The surface this binder covers lies on a bacterial methylated-DNA--protein-cysteine methyltransferase, a DNA repair enzyme. Its helices and loops present several alanines, a phenylalanine and a number of positively charged arginines.

Target sequence: MTSVTEVLIESRMETPIGLMIVLSDREGVLRALDWEDHEDRLHRLLRRQYPVPAVLRTGAMPDDIHKAMKRYFDGDLTAIDVLPVRTGGTAFQHRVWEGLRRIPAGETRSYGALADAIGHPAAVRAVGAANGANPIGIVVPCHRVIGANGSLTGYGGGLARKQWLLAHERRP

The starting design is a helical minibinder of 76 residues: DEFQEIIDDLFIAVAEILEEVPDARLARRLVRRLIRRMKRRHKRLGGDNMDEFDEKAEEMLRMVDKHERLRRRRRR

Computed backbone of the complex, before any changes:
């Protein structure tokens, strides 16, 4: 795959569950969302998605991203659904992440159900791997996928944040 | 950890082969080649989880077999 050097703008926002890091591109499109205490994970995910290392610069958070995330944390759970996103990664990963965005706030799916929904019922383990490699937390809602027995397995932002997000989304 | 990331990436790569390569026989051959290459690379780099690697490799091959069975059913 031929790659172009991506320039990504890093910005930060205080939230009830920690200092959130956002990467956006020059068009203002959301490319990554992670946490200050998981910054090493963020960089590992970028290296796995972009063969040529992305260039990171500090800058302002795009207004639409900031407003949508603020509204989400204030209880307007669908405010983030309209945000455009763009990711690196493989076609299979994109299919999984697109499938995640179809899970409504307040609902969860098992990994098997997600695999079925995206047309890959044989690939449950690979779906789990792609879910864990999601670069855009919350907006691509990997936290809404749980184990078939209800266990909160595999969340890149930490299980405490996953629990918080799920509880937040169950509210009226 | 780094071993789990390697295994996760390999599962994703296997799934990508199955999506992109419609010929079941070719897809299986490519998956087996990928697994062998990655096993040799892991061993060369001093990896010591070889029993676990083999266990995950068997899981990947079961995924290939299930994929083929389900594809045959849909073609009916």
């Amino acid at each position: 795959m031929t790659s172009v050097t991506e320039v990504l703008i890093e910005s930060r926002m205080e939230t009830p569950i920690g200092l959130m890091i956002v990467l956006s591109d020059r068009e203002g499109v959301l490319r990554a969302l992670d946490w200050e205490d998981h910054e090493d994970r963020l960089h590992r995910l970028l290296r796995r998605q972009y063969p040529v290392p992305a260039v990171l610069r500090t800058g302002a958070m795009p207004d639409d991203i900031h407003k949508a995330m603020k509204r989400y944390f204030d209880g307007d759970l669908t405010a983030i659904d309209v945000l455009p996103v763009r990711t690196g990664g493989t076609a299979f990963q994109h299919r999984v992440w697109e499938g995640l965005r179809r899970i409504p706030a307040g609902e969860t799916r098992s990994y098997g159900a997600l695999a079925d929904a995206i047309g890959h019922p044989a690939a449950v383990r690979a779906v789990g791997a792609a879910n864990g490699a999601n670069p855009i937390g919350i907006v691509v809602p990997c936290h809404r996928v749980i184990g078939a027995n209800g266990s909160l397995t595999g969340y890149g932002g930490g299980l405490a944040r996953k629990q918080w997000l799920l509880a937040h989304e169950r509210r009226p | 950890d780094e071993f789990q990331e390697i295994i996760d990436d390999l599962f994703i790569a296997v799934a990508e082969i199955l999506e992109e390569v419609p010929d079941a026989r070719l897809a299986r051959r490519l998956v087996r080649r990928l697994i062998r290459r990655m096993k040799r690379r892991h061993k060369r780099l001093g990896g010591d989880n070889m029993d676990e690697f083999d266990e995950k490799a068997e899981e990947m091959l079961r995924m290939v077999d299930k994929h083929e069975r389900l594809r045959r059913r849909r073609r009916r």

All structures and outcomes here are computed predictions, not laboratory measurements. Each mutant is made from, and compared with, the best design so far, called the incumbent.

## E16P

Problem: Binder Glu16, in helix 1, hydrogen-bonds to the backbone of target Phe92. What does E16P do to binding?

Solution: A large predicted reduction, so the starting design stays. The binder can no longer be placed confidently on the target. Proline lacks a backbone amide hydrogen and probably distorts this interface helix.

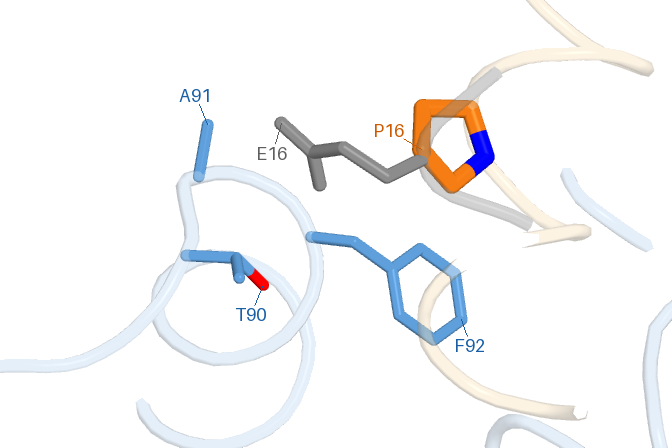
E16P near target Thr90, Ala91 and Phe92, with the old side chain gray, the new one orange and target residues blue. These views use one predicted model apiece and draw its polar contacts as dashes; the description keeps to bonds found in a majority of the models.

## M63A

Problem: Binder Met63, in helix 3, rests against target Ala122 and Ala123. True or false: M63A strengthens binding?

Solution: False; predicted binding weakens, and Met63 stays. Alanine only grazes target Ala122, and is probably too short to fill the space. A new contact between binder Glu16 and target Phe92 does not compensate.

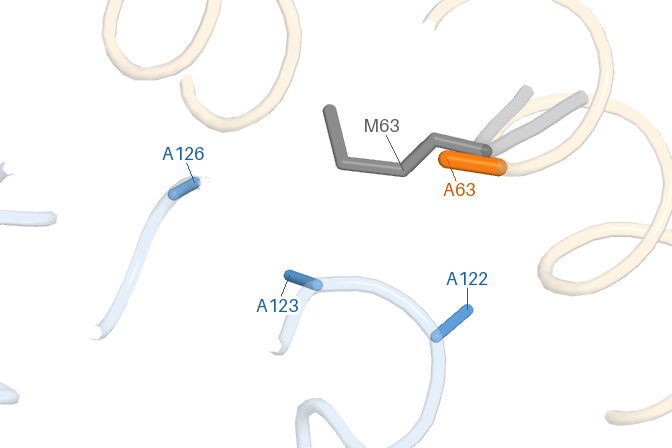
M63A near target Ala122, Ala123 and Ala126.

## E59Y

Problem: Binder Glu59, in helix 3, just brushes target Arg125. Is E59Y a good or bad idea for binding?

Solution: Bad, as modelled: binding drops, and Glu59 stays. Tyrosine lies against Arg125, but binder Asp8 loses its salt bridge to that arginine, and binder Met63 loses contact with target Ala122. Leaving the arginine without an acidic partner may be the main cost.

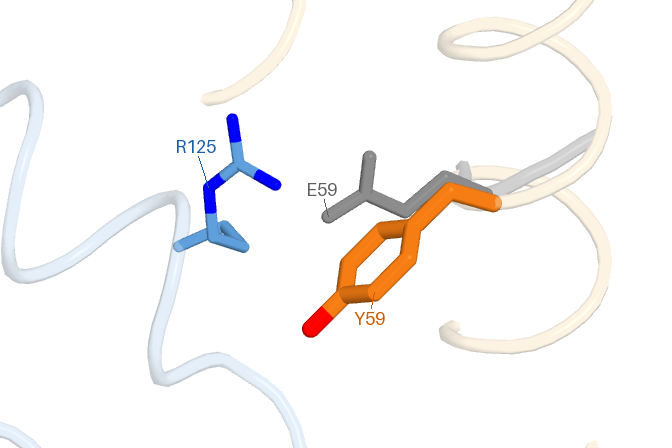
E59Y beside target Arg125.

## L70F

Problem: Binder Leu70, in helix 3, sits against target Pro121 and Ala122. Does binding rise after L70F?

Solution: No, it is predicted to stay flat, so Leu70 remains. Phenylalanine covers the same two residues, suggesting that leucine is already large enough.

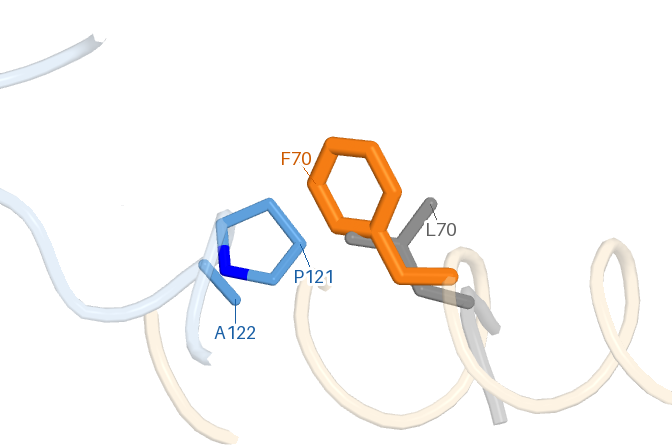
L70F with target Pro121 and Ala122.

## E16N

Problem: Binder Glu16 in helix 1 still hydrogen-bonds to the backbone of target Phe92. What is the binding outcome of E16N?

Solution: A predicted improvement, and this mutant becomes the incumbent. Asn16 hydrogen-bonds to the backbones of both target Ala91 and Phe92, and nestles against target Thr90 and Phe92. Its shorter, neutral amide can both donate and accept hydrogen bonds, which likely suits this stretch of backbone. Elsewhere, binder Glu19 gains a hydrogen bond to target His120, while binder Met63 loses contact with target Ala122.

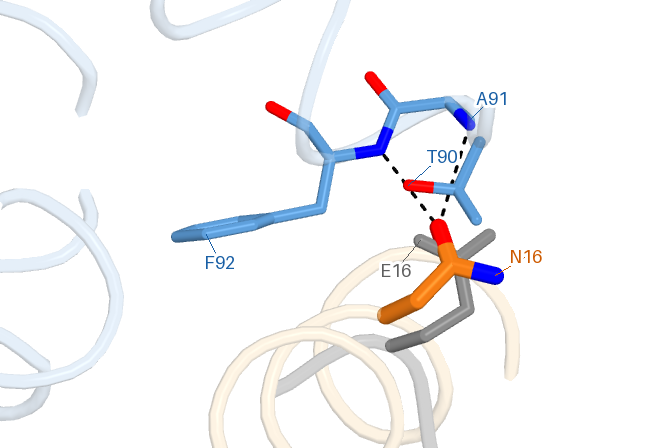
E16N near target Thr90, Ala91 and Phe92.

## A15I

Problem: Binder Ala15, in helix 1, lies against target Phe92. True or false: A15I strengthens binding?

Solution: False; predicted binding is far weaker, and Ala15 stays. No reliable bound arrangement emerges. The bulkier, branched isoleucine probably cannot fit where the helix meets the target.

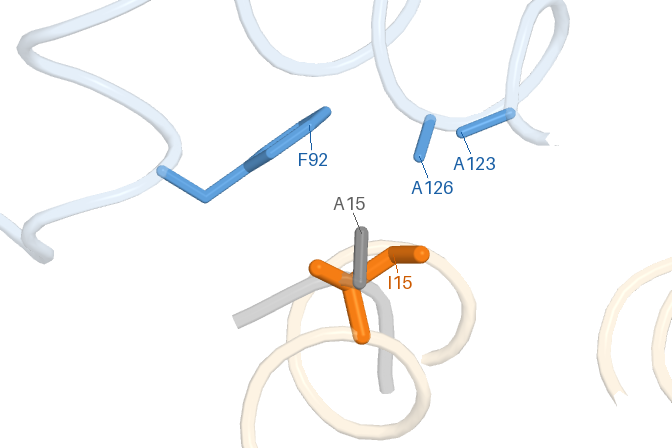
A15I with target Phe92, Ala123 and Ala126.

## E19M

Problem: Binder Glu19, in helix 1, contacts target Ala91, Phe92 and Arg95, with a salt bridge to Arg95 and a hydrogen bond to target His120. Is E19M a good or bad idea?

Solution: Good: predicted affinity rises, and the incumbent now carries E16N and E19M. Methionine gives up both polar bonds and settles against target Ala91, Phe92 and His120, while binder Glu5 gains contact with target Arg48. A flexible, nonpolar chain may suit these rings and the alanine better than a charge that is costly to shield from water.

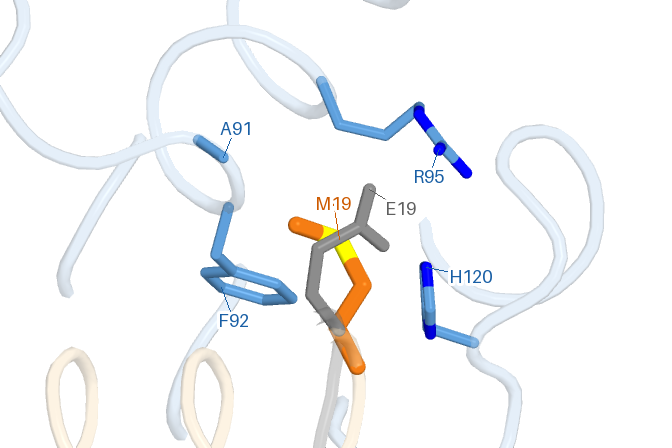
E19M among target Ala91, Phe92, Arg95 and His120.

## F11W

Problem: Binder Phe11, in helix 1, leans on target Arg125 and Ala126. Does binding rise after F11W?

Solution: No, computed binding stays level, and Phe11 remains. Tryptophan touches the same residues. Target Arg125 trades its salt bridge with binder Asp8 for one with binder Glu59, possibly an even exchange.

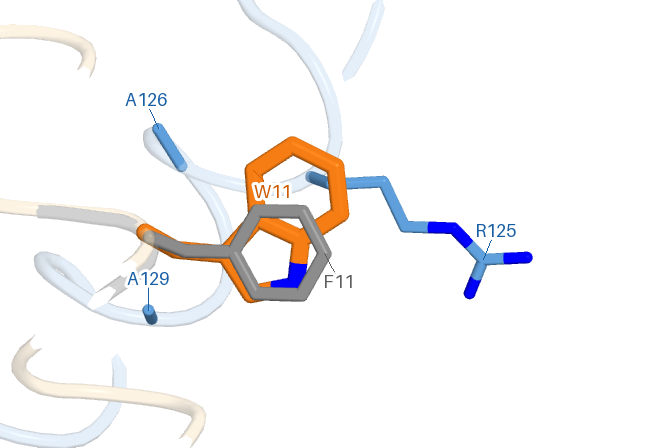
F11W near target Arg125, Ala126 and Ala129.

## A27I

Problem: Binder Ala27, in helix 2, makes no consistent target contact. How does A27I affect binding?

Solution: No meaningful shift is predicted, so the incumbent stands. Isoleucine also makes no lasting contact, apparently lying too far from the interface.

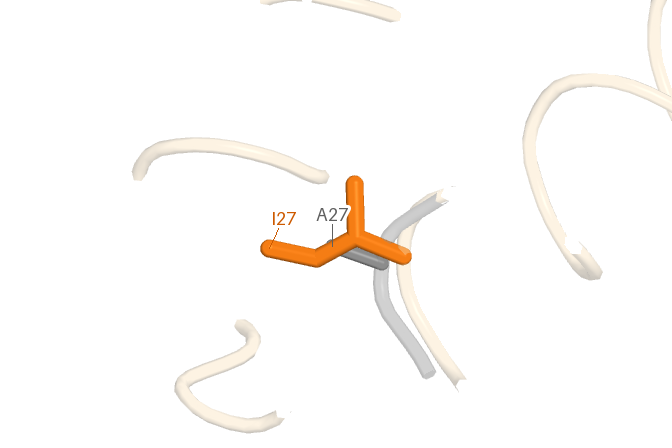
A27I, with no target residue close enough to draw.

## K66R

Problem: Binder Lys66, in helix 3, rests on target Ala122. True or false: K66R strengthens binding?

Solution: False; modelled binding is essentially unchanged, and Lys66 stays. Arginine keeps the positive charge but only skims Ala122, suggesting that this contact contributes little.

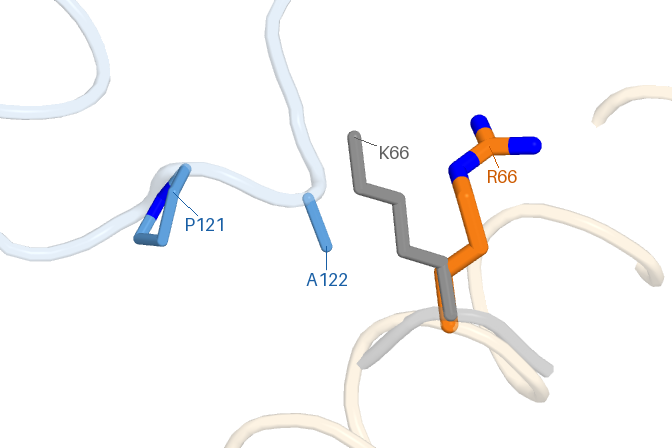
K66R beside target Pro121 and Ala122.

## M50L

Problem: Binder Met50, in helix 3, has no stable contact with the target. Is M50L a good or bad idea?

Solution: Neither. Predicted binding holds steady, and Met50 remains. Leucine does not engage the target either, so this nonpolar swap probably leaves the interface undisturbed.

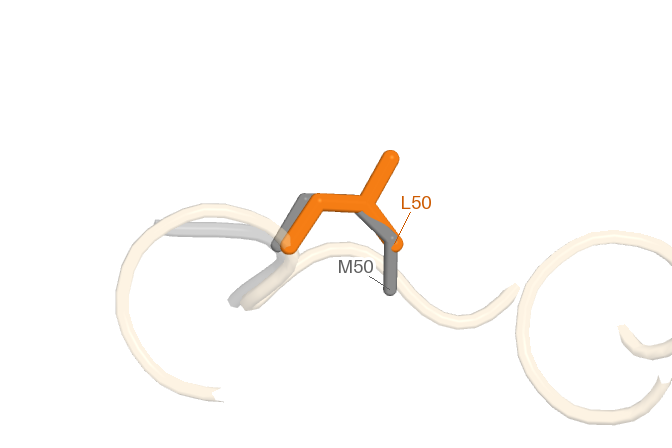
M50L, with no target residue near enough to show.

## R74A

Problem: Binder Arg74, near the end of helix 3, forms no persistent target contact. Does binding rise after R74A?

Solution: No, it is expected to stay flat, and the mutation is dropped. Alanine forms none either, and the lost charge seems unimportant to the interface.

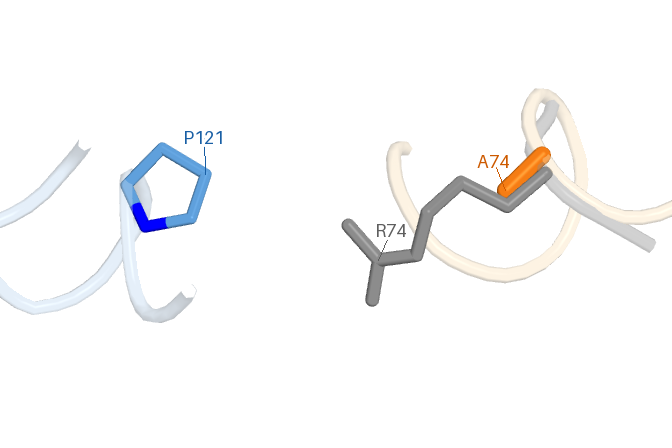
R74A with target Pro121.

## R71Q

Problem: Binder Arg71, in helix 3, does not steadily touch the target. What is the binding outcome of R71Q?

Solution: No appreciable change is predicted, so Arg71 stays. Neutral glutamine also stays clear of the target, which likely explains the result.

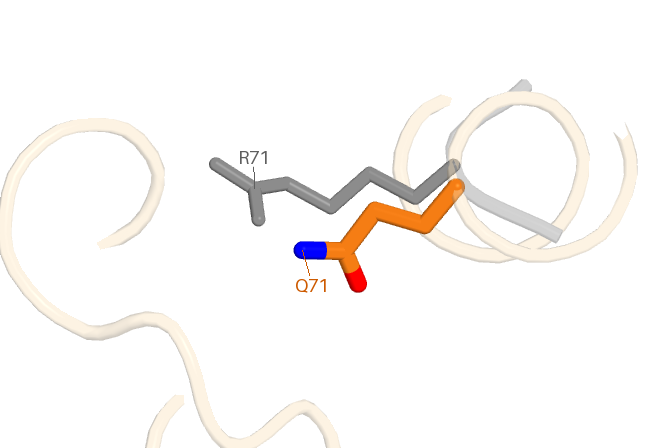
R71Q, with no target residue within drawing range.

## E5D

Problem: Binder Glu5, in helix 1, forms a salt bridge with target Arg44 and lies against target Arg48. True or false: E5D strengthens binding?

Solution: False; predicted binding is about the same, and Glu5 stays. Aspartate keeps the Arg48 contact and pairs with both arginines. The contacts do not explain why the extra salt bridge brings no gain.

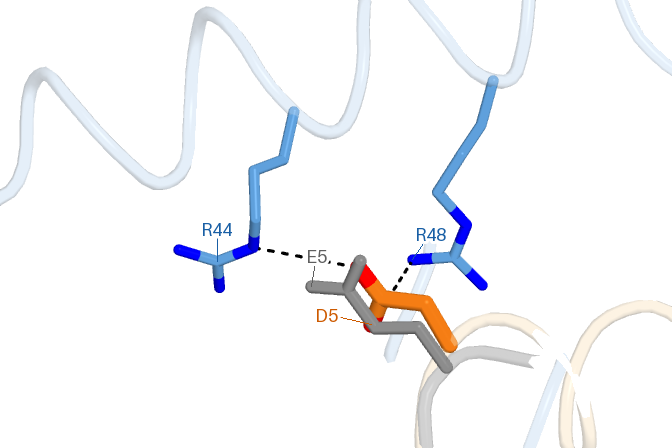
E5D near target Arg44 and Arg48.

## E20R

Problem: Binder Glu20, in helix 1, only grazes target Ala91. Is E20R a good or bad idea?

Solution: Neither, really: computed binding holds steady, and Glu20 remains. Arginine touches Ala91 just as lightly, so the position is probably too peripheral for charge reversal to matter.

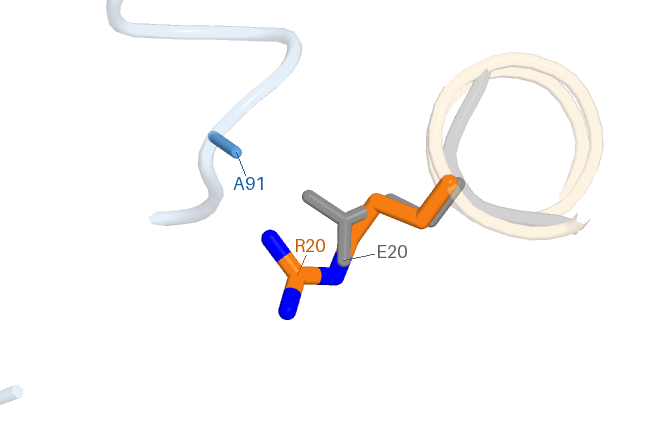
E20R beside target Ala91.

## I7V

Problem: Binder Ile7, in helix 1, makes glancing contact with target Arg125. Does binding rise after I7V?

Solution: No, predicted binding stays flat, and Ile7 is kept. Valine makes the same faint contact, so isoleucine's extra carbon appears dispensable.

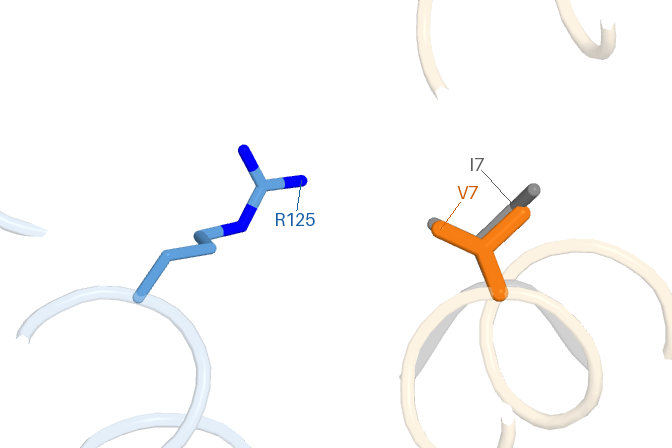
I7V beside target Arg125.

## What does this target want from a binder?

The best design carries E16N and E19M and is predicted to bind far better than the start: DEFQEIIDDLFIAVANILMEVPDARLARRLVRRLIRRMKRRHKRLGGDNMDEFDEKAEEMLRMVDKHERLRRRRRR

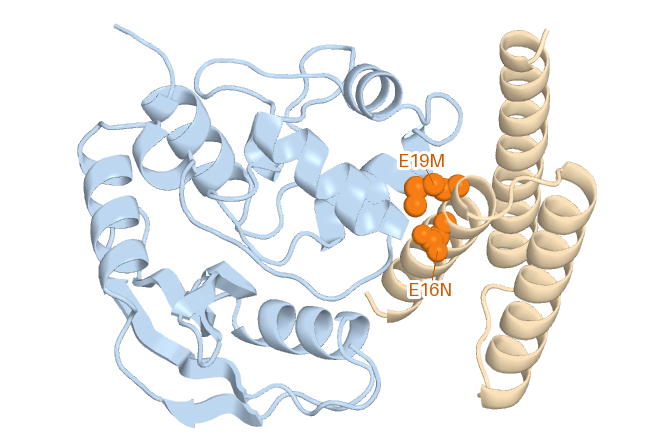
The whole final complex, with the target pale blue, the binder pale orange and the side chains changed by E16N and E19M as orange spheres.

The predictions favor a close fit between binder helix 1 and the region around target Phe92: a small alanine at binder position 15, an amide at 16 that hydrogen-bonds to the target backbone, and a flexible, nonpolar methionine at 19. Along the same helix, an aromatic ring at 11 covers target Arg125 and Ala126, and binder Ile12 meets target Gln93, Ala129 and Ala130. Acids at binder positions 5, 8 and 9 pair with target Arg44, Arg125 and Arg48, respectively, though positions 8, 9 and 12 are untested by mutation.

On binder helix 3, the predictions favor a long nonpolar chain at 63 to reach target Ala123, and accept leucine or phenylalanine at 70 over target Pro121 and Ala122. They argue against proline at 16, branched bulk at 15, alanine at 63 and tyrosine at 59, and suggest keeping an acidic partner for target Arg125. The mutations tried at the rim or away from the interface make little predicted difference.